Q: The target is a bacterial DUF721 domain-containing protein, with this sequence: MKRKKFSIKPSQIPDIKTVLNETLKGSSLRLLLNKGVIINLFNEIINSLNPIFNSTVKVEDLNLKTKIIVVNVKNSTVKNEIFMYRSYIMNMINEKAGKKVINKIIFK

The starting minibinder is: SELEYYINLILKIVSQEFDKYLARLKRLGVSPKEIEKKKKEIPEALKELRKFLEKQFKVYSNQ

A: All the structures and effects on binding discussed here are a model's predictions, not measurements.

Q: What does the first trial, Tyr6Phe+Lys38Ile+Leu53Tyr in the binder, do?

A: The predicted effect is strongly negative. Originally, Tyr6 on the first helix lies against target Leu32, Lys35 and Ile39, while on the second helix Lys38 meets target Ile16 and Leu53 grazes Leu33. The variant cannot be placed reliably, so the cause is unclear.

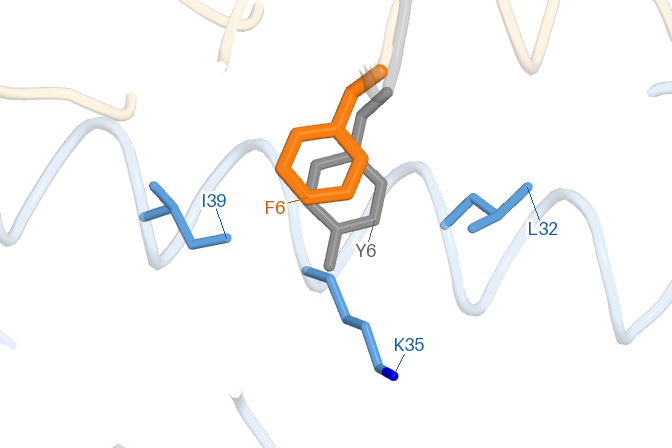
Tyr6Phe overlaid on the earlier pose near target Leu32, Lys35 and Ile39, with the old side chain gray, the new orange and target residues blue. These views use one predicted model apiece and draw its polar contacts as dashes; a bond that most other predictions lack is treated as absent in the text.

Q: What about Tyr6Arg+Tyr21Met+Leu49Val?

A: Predicted binding is greatly reduced, with no dependable pose. Methionine cannot make Tyr21's hydrogen bond to the target's Pro14 backbone, arginine puts charge near target Leu32 and Lys35, and valine shortens a side chain touching target Leu24. Any of these might contribute.

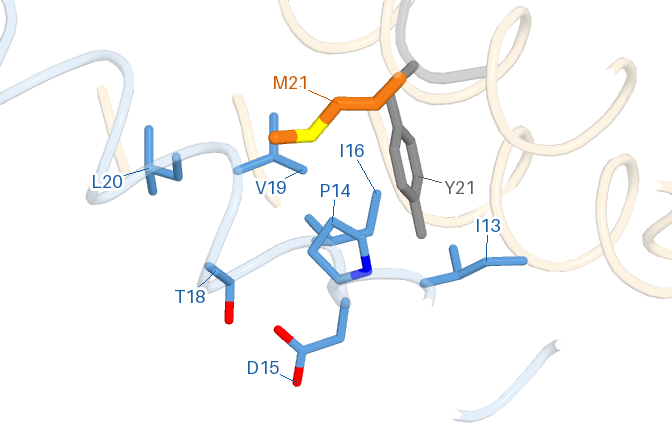
Tyr21Met overlaid on the earlier pose near target Pro14, Ile16 and Val19.

Q: And Lys38Arg alone?

A: It is predicted to improve binding. The side chain's contact shifts from target Ile16 to Ile13, and binder Lys58 now touches target Glu44. Arginine keeps the positive charge, and its longer reach and flat tip may suit this target loop. This becomes the working design.

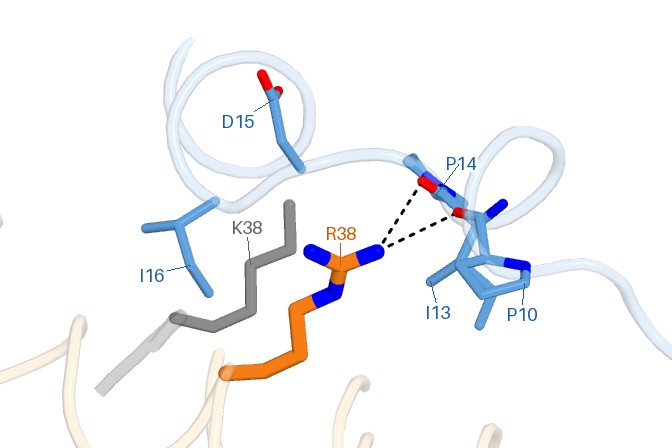
Lys38Arg with target Ile13 and Ile16.

Q: How does Glu2Asp+Arg38Leu+Gln63Asn compare with that?

A: The predicted effect is negative. Leu38 meets target Asp15 and Ile16 instead of Ile13, which binder Leu25 also loses. Asp2 gives up glutamate's faint contacts, and position 63 stays unengaged. Binder Glu41 gains a hydrogen bond to the target's Ile16 backbone, but weaker coverage of Ile13 may outweigh it.

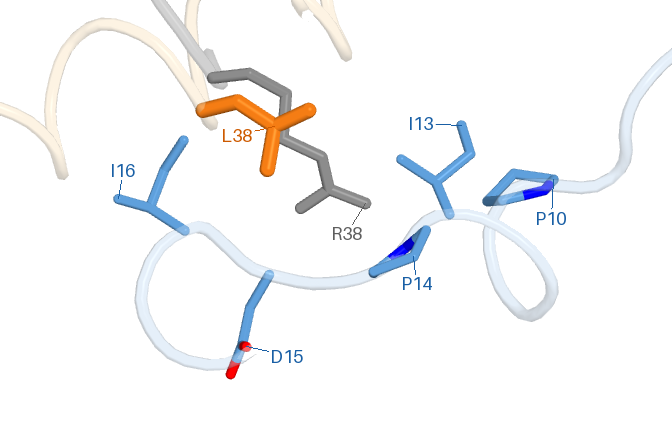
Arg38Leu with target Ile13, Asp15 and Ile16.

Q: What happens with Glu17Lys+Phe18Met+Ile42Val?

A: Predicted binding is reduced. Lys17 and Val42 keep their target partners, Thr23 and Ile16. Met18 retains target Ile16 and Val19 but loses Leu20, which binder Leu49 picks up. A broad ring may cover this hydrophobic patch better, though that replacement is not isolated.

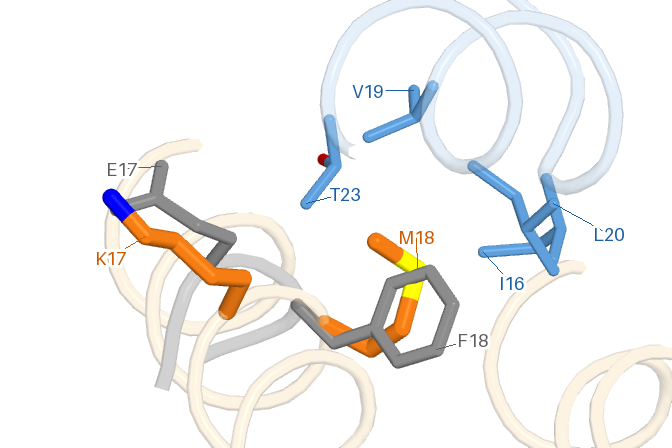
Phe18Met and Glu17Lys with target Ile16, Val19, Leu20 and Thr23.

Q: And Glu2Asp+Leu9Lys+Glu17Lys?

A: These are predicted to impair binding. Asp2 gains contact with target Ile39 and a hydrogen bond to Asn43, but Lys9 loosens leucine's hold on target Leu32, and binder Lys58 leaves target Glu44. Lys17 still meets target Thr23. Added positive charge may be unwelcome on this lysine-rich target.

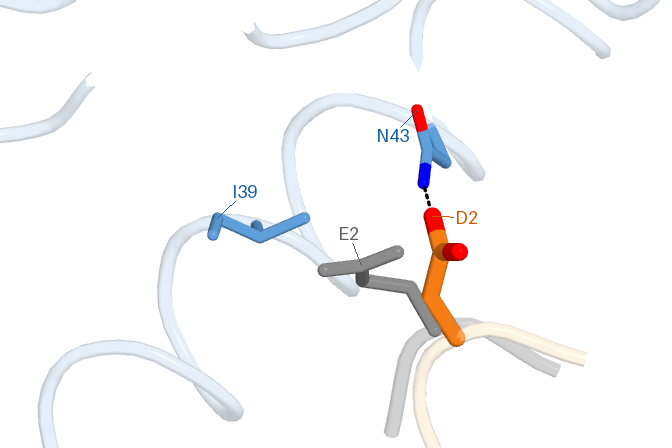
Glu2Asp with target Ile39 and Asn43, the old binder overlaid on the new pose.

Q: What comes of Leu3Ile+Glu41Ile+Leu49Ile?

A: The predicted effect is sharply negative. Leu3 normally rests against target Gly36, Ile39 and Asn40, Glu41 against Ile16, and Leu49 lightly against Leu20 and Leu24. Isoleucine branches close to the backbone and may fit these helical sites poorly, but no trustworthy pose shows how.

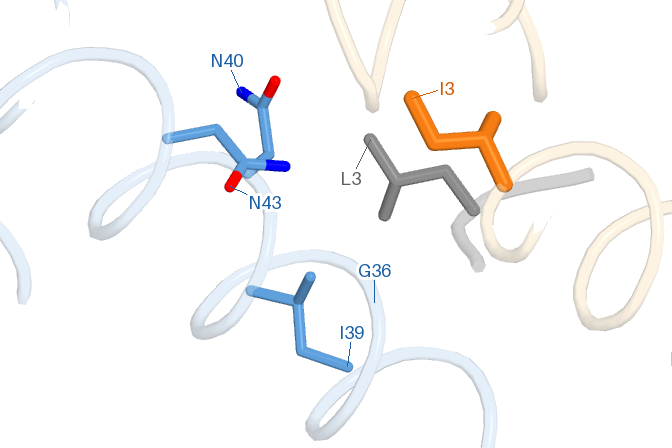
Leu3Ile overlaid on the earlier pose near target Gly36, Ile39 and Asn40.

Q: What does Val30Leu do in the loop between the binder's helices?

A: It is predicted to impair binding. Leucine keeps valine's contact with target Ile13 and adds Ile8, while binder Arg38 loses Ile13. In this setting the larger side chain may gain its contact at a neighbor's expense.

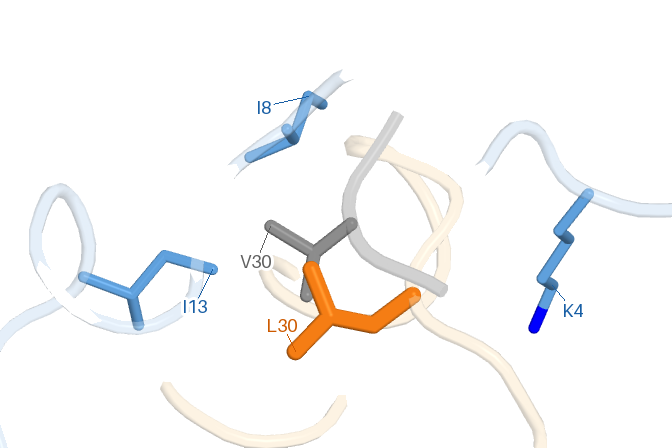
Val30Leu with target Ile8 and Ile13.

Q: How does Leu3Phe+Glu34Asp+Phe57Tyr fare?

A: Predicted binding is much reduced. Phe3 loses target Gly36 and Ile39, keeping only Asn40. Tyr57 keeps target Gly36 and Val37 but loses Leu33, and Asp34 no longer skims target Pro10 and Ile13. Binder Lys58 also loses its salt bridge to target Glu44. The surface around target Gly36 may not accommodate the extra bulk.

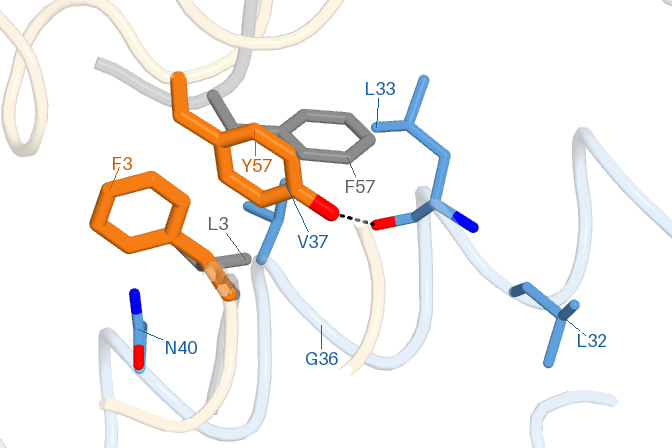
Phe57Tyr and Leu3Phe with target Leu33, Gly36, Val37 and Asn40, the old binder overlaid on the new pose.

Q: And Glu41Gln?

A: The predicted effect is negative. Both side chains touch target Ile16, and binder Glu34 even gains target Pro10, so contacts don't explain it. The lost negative charge may matter.

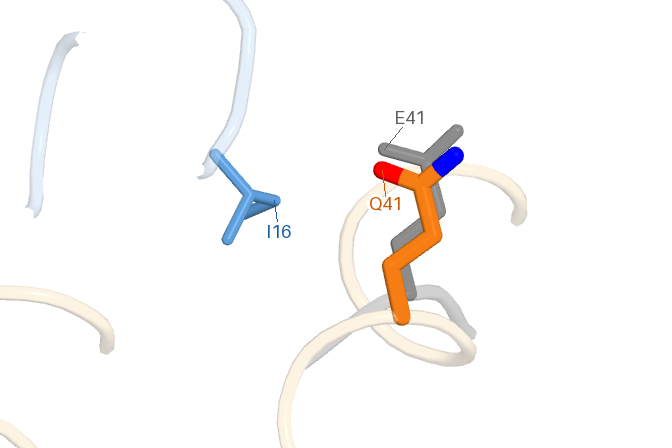
Glu41Gln with target Ile16.

Q: What about Glu2Leu+Leu25Ile+Gln56Met?

A: Predicted binding is improved. Leu2 settles against target Ile39 and Val59, which glutamate only brushed. Met56 trades a faint touch on target Asn40 for Leu33, and Ile25 keeps target Ile13. Binder Leu3 and Phe57 lose target Asn40 and Val37, respectively, but the new hydrophobic contacts plausibly compensate. All three replacements enter the working design, sharing the credit.

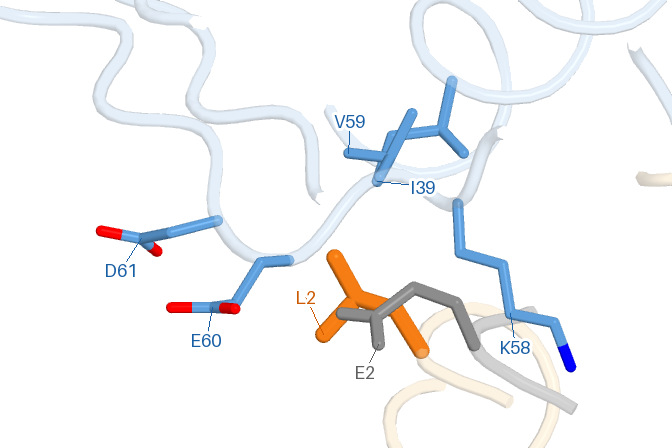
Glu2Leu with target Ile39 and Val59.

Q: Does Ile13Val in the binder matter?

A: Predicted binding is essentially unchanged. Valine still reaches target Leu29, so the extra carbon seems dispensable. The working design keeps isoleucine.

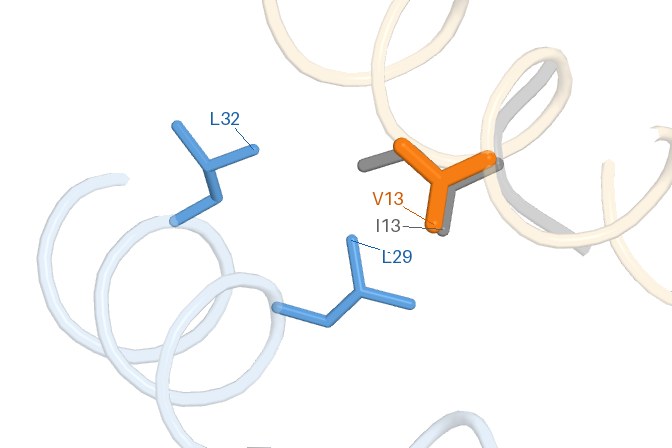
Binder Ile13Val with target Leu29 and Leu32.

Q: What follows from Leu3Val+Arg38Glu+Leu53Ala?

A: They are predicted to impair binding severely. Val3 keeps target Ile39 but loses Gly36, and Ala53 no longer grazes target Leu33. Glu38 hydrogen-bonds to the target's Ile16 backbone but leaves Ile13 and sits beside Asp15, where like charges may repel. Binder Val30 and Glu34 also lose target Ile8 and Pro10, despite gains by Tyr21 and Leu49.

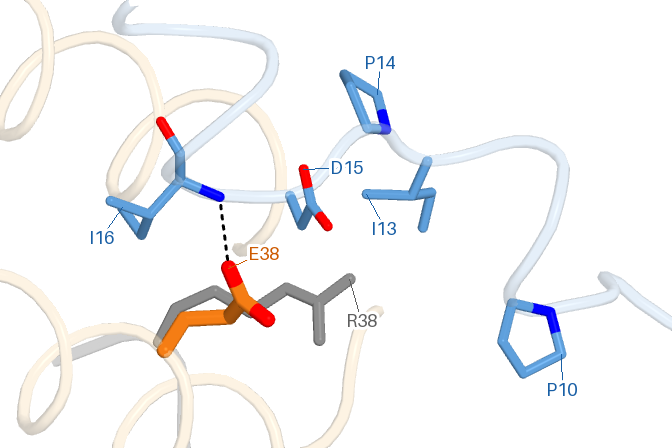
Arg38Glu with target Ile13, Asp15 and Ile16.

Q: And Leu2Met?

A: The predicted effect is neutral. Methionine keeps target Ile39 and exchanges Val59 for Glu60, suggesting that either hydrophobic side chain serves. Leucine stays.

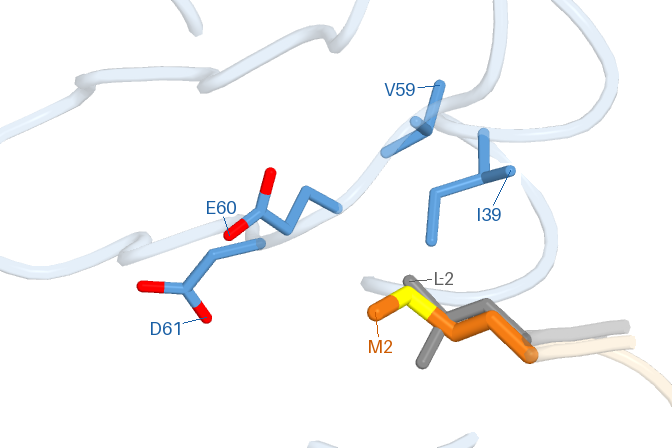
Leu2Met with target Ile39, Val59 and Glu60.

Q: What does Val30Leu+Ile35Val+Lys58Gly do?

A: The predicted effect is positive. Position 30 moves from target Ile8 to Pro10 while keeping Ile13. Position 35 has no lasting target contact either way, Gly58 drops lysine's faint touch on target Glu44, and binder Glu41 loses target Ile16. The contacts don't clearly explain the gain. Val30Leu alone was unfavorable earlier, so its value may depend on its surroundings. All three are carried forward.

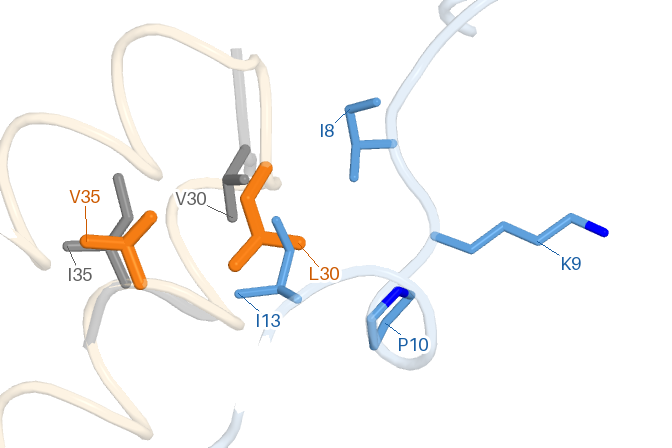
Val30Leu and Ile35Val with target Ile8, Pro10 and Ile13.

Q: How about Leu9Gln?

A: Predicted binding stays about level. Glutamine makes only slight contact with target Leu32, but binder Tyr6 and Ile10 also cover that residue, perhaps making leucine optional. The replacement is not kept.

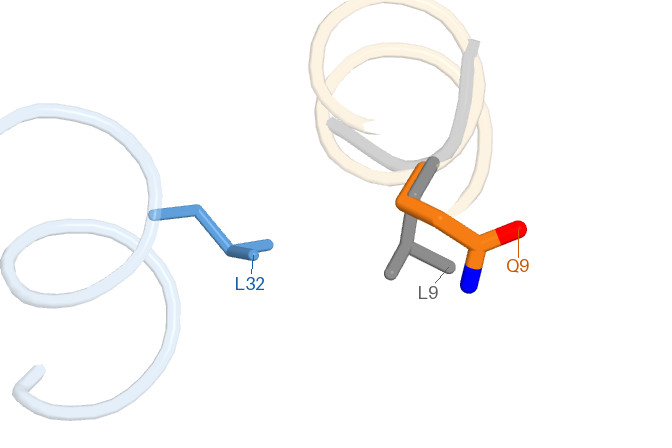
Leu9Gln with target Leu32.

Q: And Ile42Ala?

A: There is no appreciable change in predicted binding. Alanine hardly reaches target Ile16, and binder Arg38 loses it too. Binder Phe18 and Tyr21 may cover it sufficiently. Ile42 is retained.

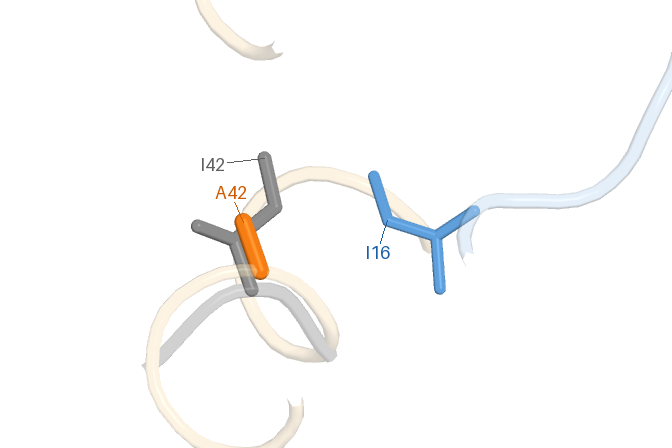
Ile42Ala with target Ile16.

Q: Which design is best overall?

A: The one carrying Glu2Leu+Leu25Ile+Val30Leu+Ile35Val+Lys38Arg+Gln56Met+Lys58Gly. Its predicted binding is far better than the start's, with a confidently modelled interface. Its sequence is: SLLEYYINLILKIVSQEFDKYLARIKRLGLSPKEVEKRKKEIPEALKELRKFLEKMFGVYSNQ

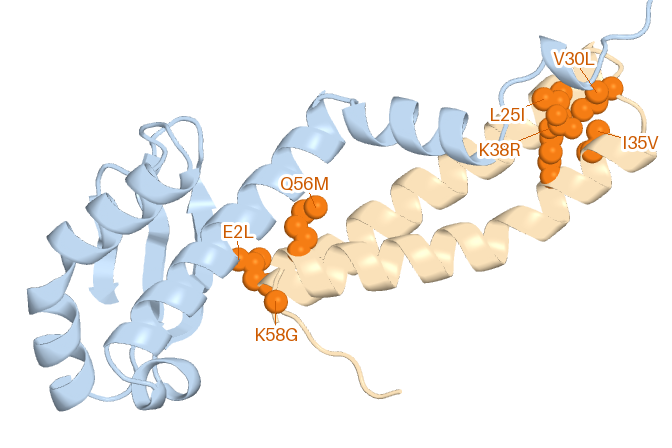
The final complex, target pale blue and binder pale orange, with side chains that differ from the start as orange spheres.

Q: What does this target want from a binder?

A: The predictions favor broad hydrophobic coverage. At one end, binder Leu3, Tyr6, Ile10, Met56 and Phe57 cover the target helix from Leu29 to Asn40, and leucine or methionine at position 2 adds target Ile39. In the middle, binder Val14, Phe18 and Tyr21 cover target Ile16, Val19 and Leu20, with Tyr21 hydrogen-bonding to the Pro14 backbone. At the other end, binder Ile25, Leu28 and Leu30 hold the target loop at Ile8, Pro10 and Ile13.

Two charged binder residues are favored by single replacements: Arg38, which in the best design hydrogen-bonds to the target's Pro10 backbone, and Glu41. Binder positions 9, 13 and 42 individually tolerate glutamine, valine and alanine, respectively.

The predictions argue against replacing binder Leu3, Tyr6, Phe18, Tyr21 or Phe57, or putting aliphatic or acidic side chains at position 38. That evidence comes from combined replacements, so the individual blame is uncertain.